User: The target is the co-chaperone DjlA N-terminal domain-containing protein from Pseudoalteromonas.

Target sequence: MLNHLKKLLQNATASAPKPLELEFNTALAALMVEVMRSDGKTLESELNKIRNILISRCQLEGEQVETLLEQAQQQVDQAIDLYAFVKQINRQTSDVERIEIIELLWHVAFADGHLDSHEDHIIRKISGLLYVAHVDFIGAKIAAQDALQG

Starting minibinder: EEEEESREERFKIMIMAFMEMMRRIAERLPPEHREEAERLMEEIREEMEEGEGNLERLAYRAYIKFRRFLAKYLPDDEAREYREMFRENFPYIQ

The two are predicted to dock like this:
């Protein structure tokens, strides 16, 4: 699944990063960090879950993922809110790619087999900012749940 | 005025609509792509027969198959048009 998002991520990592612009992969990883964060901090156990999802679901290489997570944490620590990340994502994605991003965020939320109300709330907020219709927001949630259980 | 029976009937109607739309789209495609539409429609039928306990989830699963079929075989603009047909009328999980 996530076929369009995987292509987008792989194409972006093949390009040289631009120093003055927020890279797409970094913005996406920052959203994943925002979903997983509790009380403004990101635990190493939470980063491990994100790492595993990026490797298993997005088929990124482990070294790429480590660099990406370092950059994402810096962006999250510097950010006032998640609008800058969403703005970058909106510039570079189609409707289908945005739905796949929401599905990826649900994989993050379900990483330990449980969902809390904070994660639901922030994914719902991100979905609205990405202009993902409610039917696709719920569909992405169900797709992520189903992938965990077979 | 909505009733529980009316909501379940709408989910069934939507599932049938997804299958019918996939069938019509597949007729416009080269024959080699029609097999996937037939397989997806059969998967949906089997799920309806087996998983009748939560018709709402089955409708979302059918929608996901439908959306992915559209994205694979249609231009983005046309695929969006088909998705928009259901947006306002799709019953929701709270």

Reply: Every structure and binding effect discussed here is computed, not measured.

User: True or false: relative to the starting design, I64L is predicted to favor binding.

Reply: False; it is predicted to disfavor binding strongly. The binder's Ile64, on helix 3, rests against the target's Gly139 and Ala143. Leucine keeps both and adds Ile142, but binder Arg68 loses its salt bridge to target Glu103, and binder Ala71 leaves target Val96. Leucine's different branching may shift how the helix sits. The starting design remains the baseline.

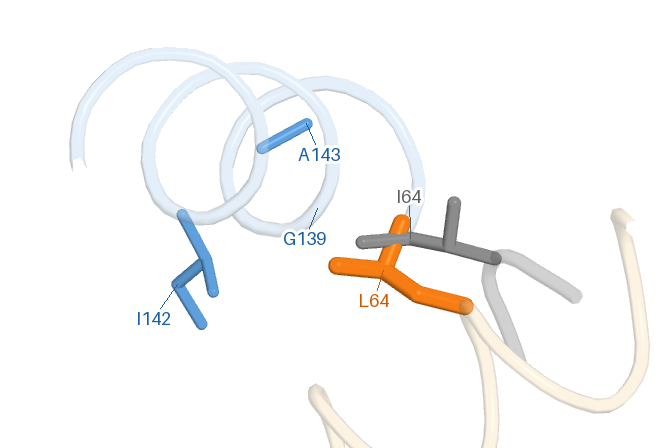
I64L near target Gly139, Ile142 and Ala143, with the old side chain gray, the new one orange and target residues blue. Throughout, dashed lines are the polar contacts of just the one model drawn; the text goes by what most predictions agree on, which may be fewer bonds.

User: Does R57L+Y63F+R87K strengthen binding?

Reply: No, predicted binding gets far weaker, and the binder cannot be placed reliably. In the baseline, Arg57 on helix 3 touches the target's Ile142, hydrogen-bonds to Gln145 and pairs with Asp146. Binder Tyr63 lies against target Val135 and hydrogen-bonds to Asp136, while binder Arg87, on helix 4, meets target Ala133. Leucine and phenylalanine cannot make those polar bonds, a plausible cause of the drop.

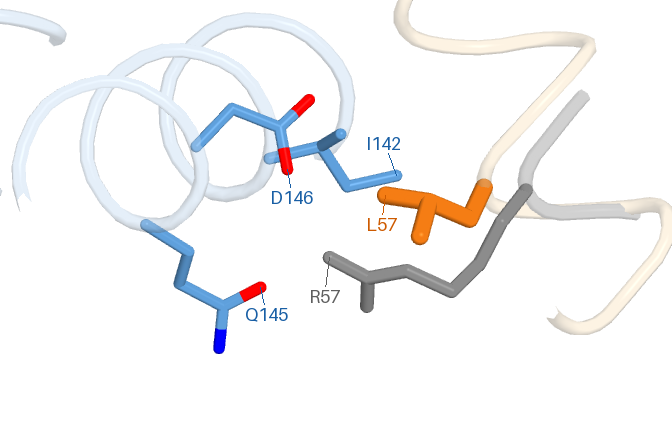
R57L laid onto the earlier design's pose, near target Ile142, Gln145 and Asp146.

User: Does R61S+A71V+Y92L bring about stronger binding than the baseline?

Reply: No, modelled binding weakens. Serine at binder position 61 gives up arginine's salt bridge to target Asp146. Val71 touches target Val96 as alanine does, Leu92 loses tyrosine's faint contact with target His134, and binder Phe90 comes off target Val135. The lost charge pair may matter, but the swaps cannot be separated here.

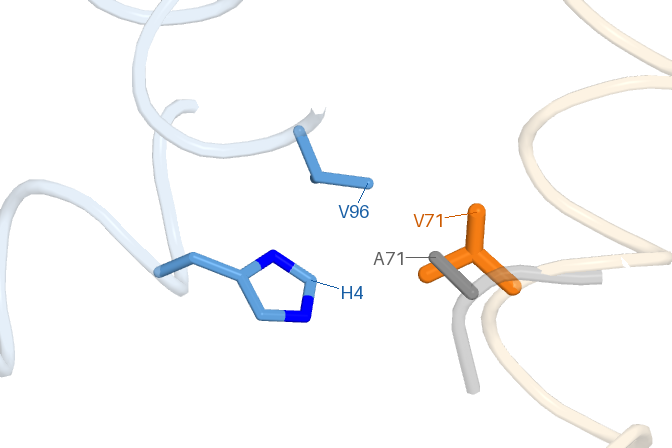
A71V near target His4 and Val96.

User: Up, down or flat: how does R61K+R67K+Y92F affect binding?

Reply: Sharply down in the prediction, with no dependable bound arrangement. In the baseline, binder Arg61 pairs with target Asp146, Arg67 lies against target Ile99, and Tyr92 grazes target His134. Both lysines keep the positive charge, so arginine's longer reach and broad, flat tip may count, though the hydroxyl removed at 92 could also contribute.

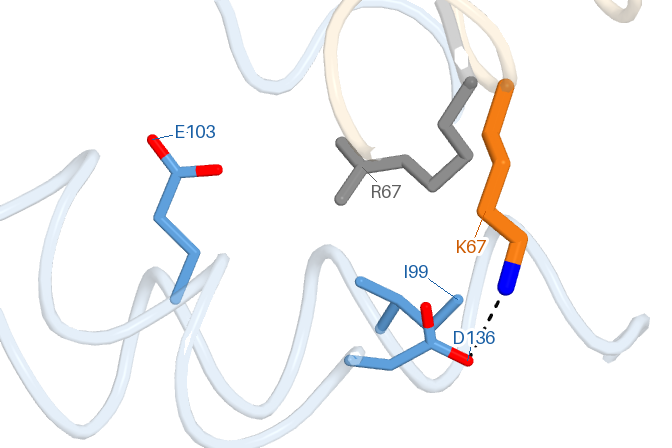
R67K near target Ile99, Glu103 and Asp136.

User: Compared with the baseline, does the P91E version have improved binding?

Reply: Yes, predicted binding improves. Neither proline nor glutamate at this spot on the binder's helix 4 holds a steady contact with the target, so direct contacts don't explain the gain. Proline lacks the backbone hydrogen that helices use for bonding, and replacing it may let this stretch settle better. P91E is carried forward as the new baseline.

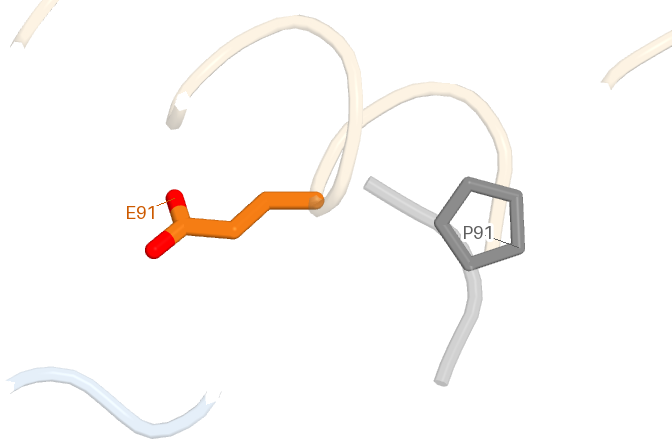
P91E, with the old binder laid onto the new pose and no target residue close enough to draw.

User: Evaluate how R61K+A71S+R87N affects the binder compared with that baseline.

Reply: It is predicted to underperform. In this baseline, binder Arg87 lies against the target's Ala133 and Val135 and forms a salt bridge with Asp136; asparagine keeps only Val135. Lys61 merely brushes target Ile142 and Asp146, without arginine's bridge. Position 71 trades a faint touch on target His4 for one on Val96. Weaker pairing with the target's aspartates is a likely cost.

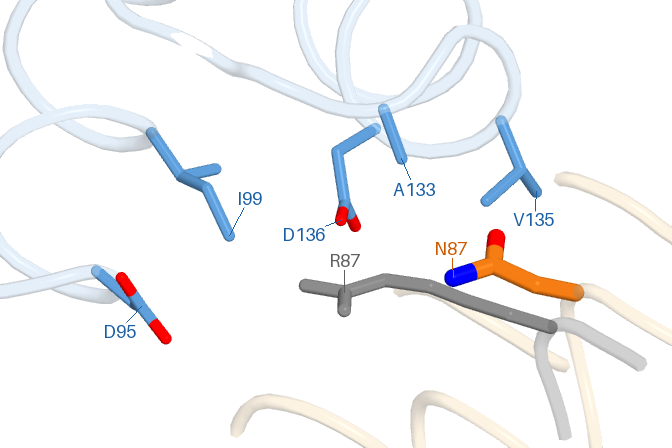
R87N near target Asp95, Ile99, Ala133, Val135 and Asp136.

User: True or false: R68K+F69W+F90M would favor binding.

Reply: False; the model has it disfavoring binding. The binder's Lys68 keeps the salt bridge to target Glu103, Met90 keeps the contact with target Val135, and position 69 has no steady target contact either way. Binder Glu91 even gains a contact with Val135. These contacts leave the decline unexplained.

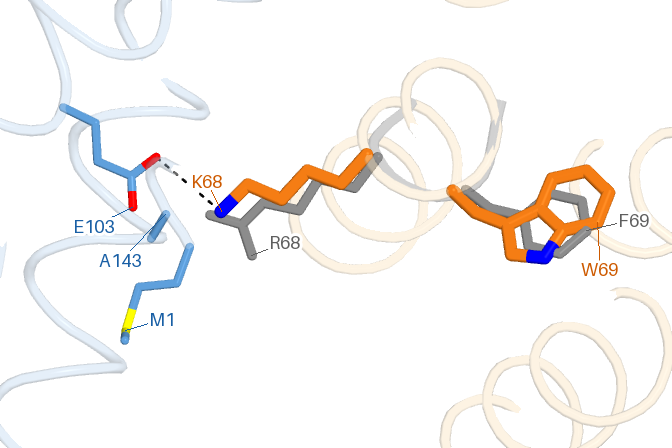
R68K+F69W near target Met1, Glu103 and Ala143.

User: Does R68K alone strengthen binding?

Reply: No, computed binding gets weaker. Arg68, on the binder's helix 3, bridges to target Glu103, whereas lysine here finds no steady partner. Lysine does make that bridge in the previous design, which also falls short, so it seems a less dependable substitute despite its matching charge. Arg68 stays.

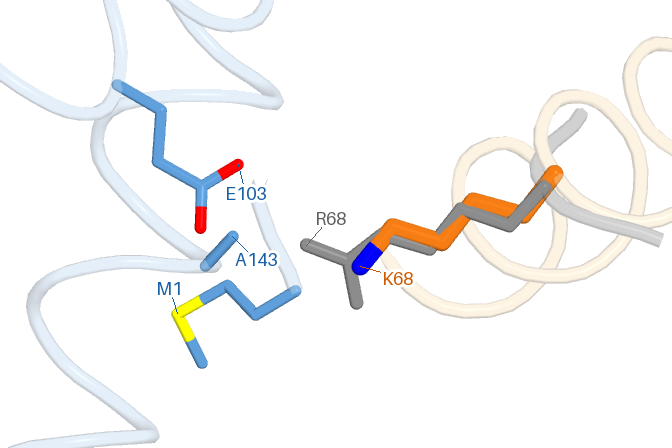
R68K near target Met1, Glu103 and Ala143.

User: Does G53K bring about stronger binding?

Reply: No; predicted binding roughly matches the baseline. Position 53 lies in a binder loop, and neither residue holds on to the target. Extra positive charge appears to add little without a partner, and the swap is not kept.

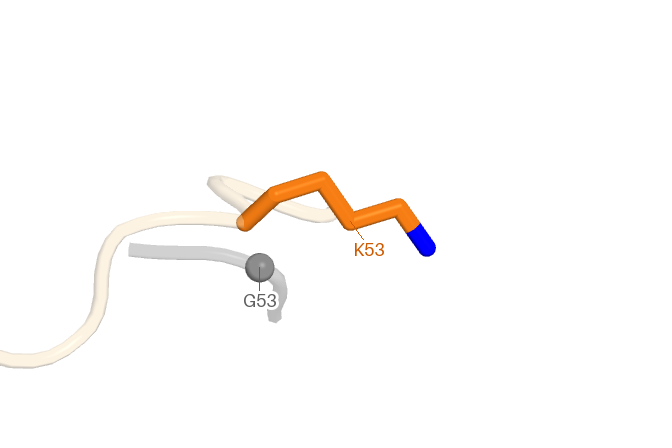
G53K, with no target residue close enough to draw.

User: Up, down or flat for R68M+R83K+R87W?

Reply: Down, as modelled. The binder loses the salt bridges from Arg68 to target Glu103, Arg83 to target Asp95, and Arg87 to target Asp136. Met68 and Lys83 make no lasting contact, and Trp87 retains only target Val135. Nonpolar bulk apparently does not replace the charge pairing, although each swap's share is unknown.

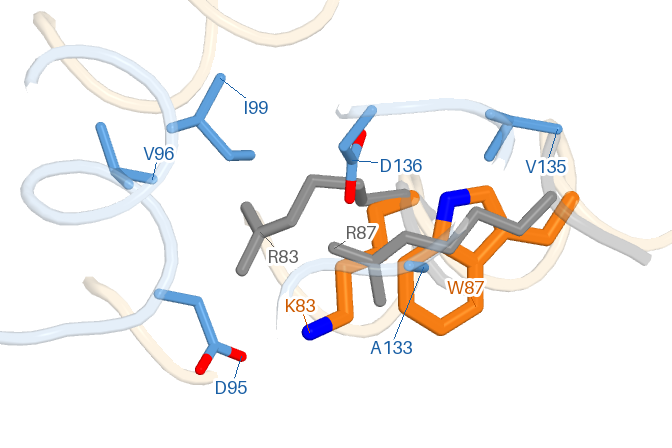
R87W+R83K near target Asp95, Val96, Ile99, Ala133, Val135 and Asp136.

User: Does A71V by itself improve binding over the baseline?

Reply: No, predicted binding is on a par. The binder's Ala71 only grazes target His4, while valine settles against target Val96. Binder Arg80 meanwhile loses its bridge to target Asp95, perhaps offsetting any gain. This hints that the earlier R61S+A71V+Y92L decline comes from the other swaps, though that design has a different baseline. Ala71 stays.

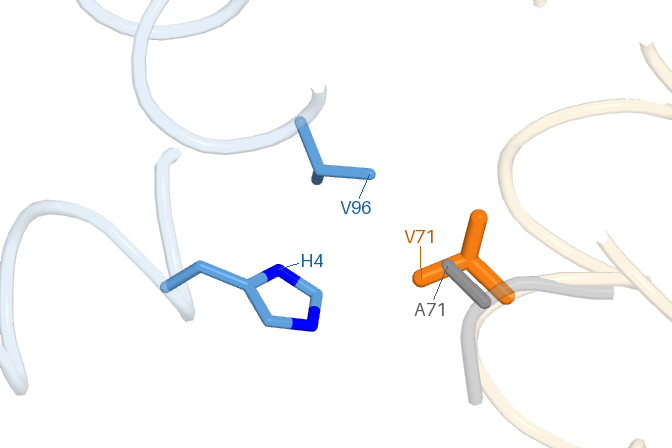
A71V near target His4 and Val96.

User: Evaluate R61K+R68L+R83F against the baseline.

Reply: It is expected to underperform by a wide margin. The binder's Lys61 does bridge to target Asp146 this time and also meets Ile142. But Leu68 exchanges the bridge to target Glu103 for glancing contacts around Met1, Val96 and Ile99, and Phe83 loses target Asp95. Greasy side chains probably make poor partners for these acidic residues.

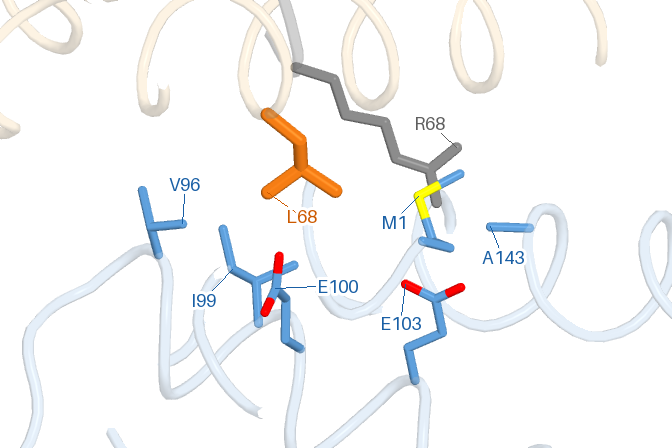
R68L near target Met1, Val96, Ile99, Glu100, Glu103 and Ala143.

User: True or false: R57N+Y60Q+R87K would favor binding.

Reply: False; predicted binding falls steeply, and the binder's position becomes uncertain. The baseline's Tyr60, on helix 3, covers a hydrophobic patch formed by the target's Val135, Ile138 and Ile142, which polar glutamine should suit less well. Asn57 lacks the charge for target Asp146, and Lys87 shortens the reach toward target Asp136. Any of these could contribute.

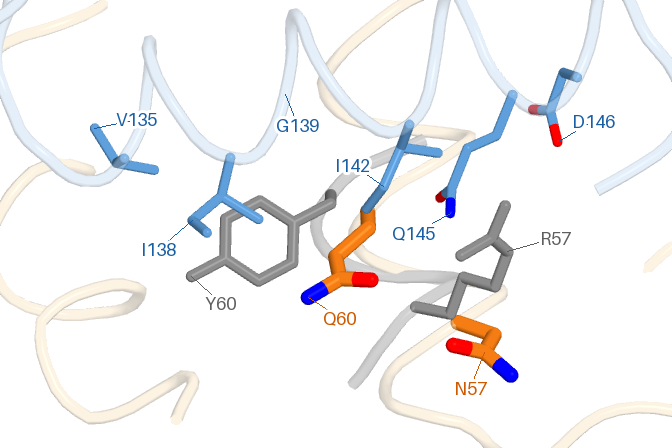
Y60Q+R57N near target Val135, Ile138, Gly139, Ile142, Gln145 and Asp146.

User: Does R61M+R80Y+R83H strengthen binding?

Reply: No, modelled binding gets much weaker. The binder's Met61 touches target Ile142 and Asp146, Tyr80 touches target Asp95, and His83 skims target Ile99 and Asp136, but none keeps its arginine's salt bridge. Binder Arg57 also loses its bridge to Asp146, while Arg68 gains a contact with target Met1. Touching an aspartate seems a poor substitute for balancing its charge.

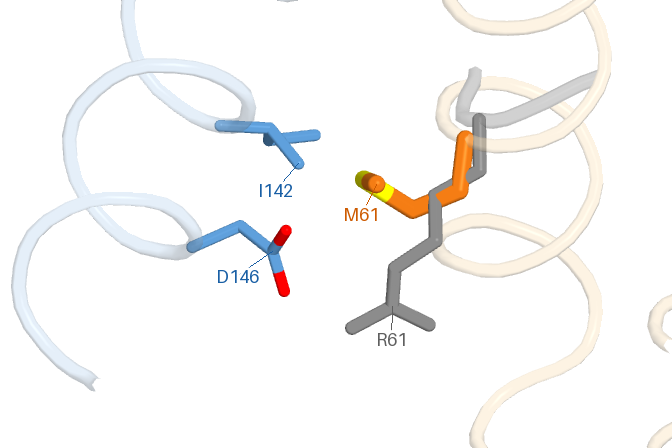
R61M near target Ile142 and Asp146.

User: Does R57E+R61S+R80K bring about stronger binding?

Reply: No, predicted binding weakens greatly, with no trustworthy placement on the target. The binder's Arg57 and Arg61 both pair with target Asp146 in the baseline. Serine removes one positive charge and glutamate reverses the other, which would likely repel the aspartate. Lys80 also alters a partner of target Asp95.

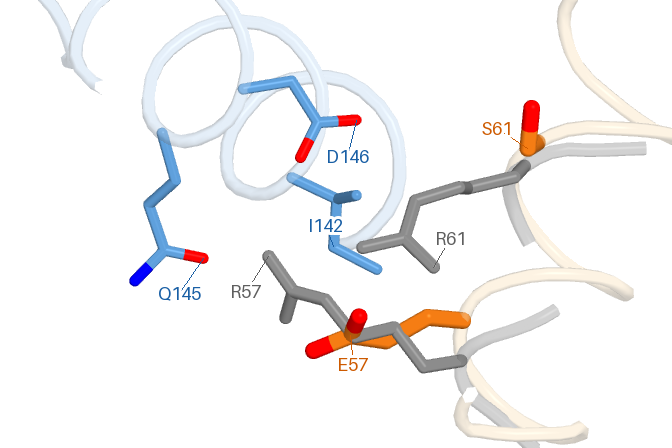
R57E+R61S near target Ile142, Gln145 and Asp146.

User: Up, down or flat for R57F+R61H+R68N?

Reply: Far down in the model, and no convincing complex emerges. Binder Phe57 might suit target Ile142, but it cannot reproduce arginine's bonds to Gln145 and Asp146. His61 and Asn68 are shorter and mostly or wholly uncharged, so helix 3 presumably loses its hold on both Asp146 and Glu103.

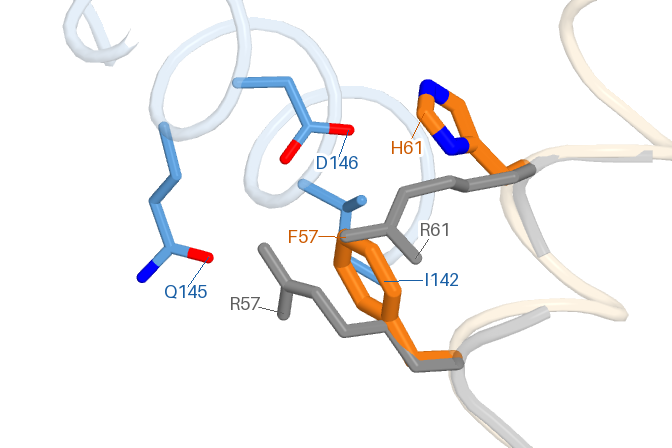
R57F+R61H laid onto the earlier design's pose, near target Ile142, Gln145 and Asp146.

User: Compared with the baseline, does M48L+I64Y+F66L have improved binding?

Reply: Yes, computed binding improves. In the baseline, binder Ile64 touches target Gly139 and Ile142. Tyrosine spreads across Ile99, Gly139, Ala140 and Ala143 and reaches Glu103 with a hydrogen bond, while binder Arg61 picks up Ile142. A ring with a polar tip may fill this site in a way leucine cannot. Binder positions 48, on helix 2, and 66, on helix 3, have no steady target contact before or after, but could act through the fold, so Tyr64 cannot take sole credit. All three swaps join the baseline.

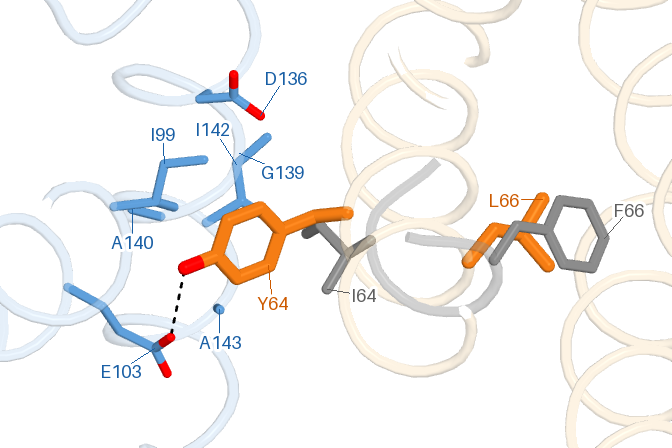
I64Y+F66L near target Ile99, Glu103, Asp136, Gly139, Ala140, Ile142 and Ala143.

User: Evaluate M22L+E47A+F69W against that baseline.

Reply: It is predicted to underperform badly. None of these binder positions, on helices 1, 2 and 3, steadily touches the target before or after. Yet on helix 4, Arg80 and Arg83 lose their bridges to target Asp95, and Arg87 leaves target Val135. Altered packing within the binder may displace that helix. The swaps are dropped.

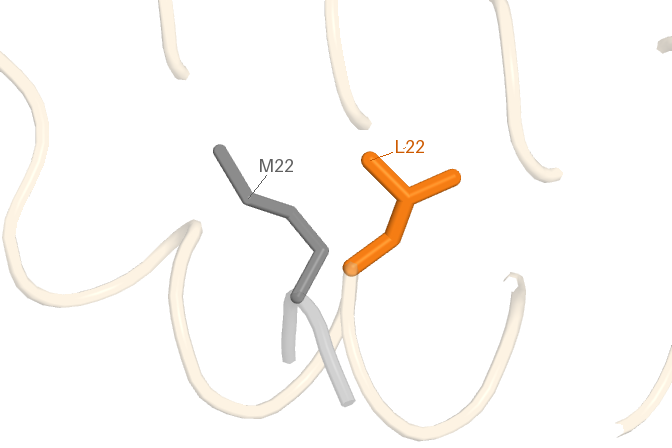
M22L, with no target residue close enough to draw.

User: Which design is best overall?

Reply: The one carrying M48L+I64Y+F66L+P91E. It is predicted to bind far better than the start, with a confidently modelled interface.

Final sequence: EEEEESREERFKIMIMAFMEMMRRIAERLPPEHREEAERLMEEIREELEEGEGNLERLAYRAYYKLRRFLAKYLPDDEAREYREMFRENFEYIQ

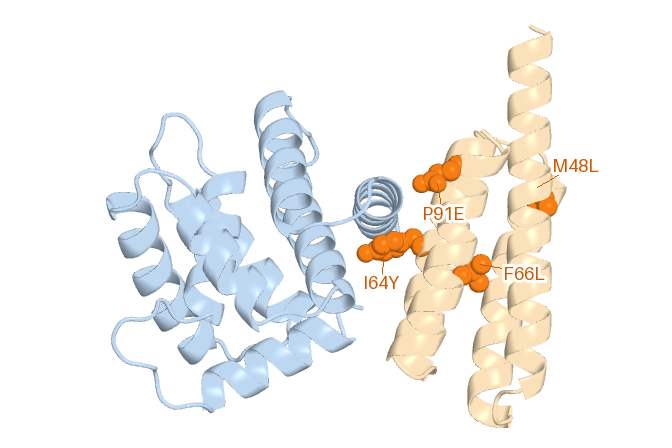
The final complex, with the target pale blue, the binder pale orange and side chains that differ from the start as orange spheres.

User: What does this target want from a binder?

Reply: The predictions favor aromatic side chains on the target's hydrophobic surface, surrounded by arginines that meet its acidic residues, all presented by binder helices 3 and 4.

Binder Tyr60 covers target Val135, Ile138 and Ile142, with Tyr63 and Phe90 also on Val135. Tyr64 lies over the small target residues Gly139, Ala140 and Ala143. The hydroxyls of Tyr63 and Tyr64 bond to target Asp136 and Glu103, respectively.

Around them, binder Arg57 and Arg61 pair with target Asp146, Arg68 with Glu103, Arg80 and Arg83 with Asp95, and Arg87 with Asp136, while Arg67 rests against Ile99. Only Arg68 is tested alone, so support for the others comes from contacts and combined swaps. Alanine or valine serves at binder position 71, near target Val96, and glutamate is preferred to proline at 91.

The predictions argue against leucine at 64 and against replacing the interface arginines, even with lysine. They also urge caution away from the interface, where swaps can disturb contacts made by other residues.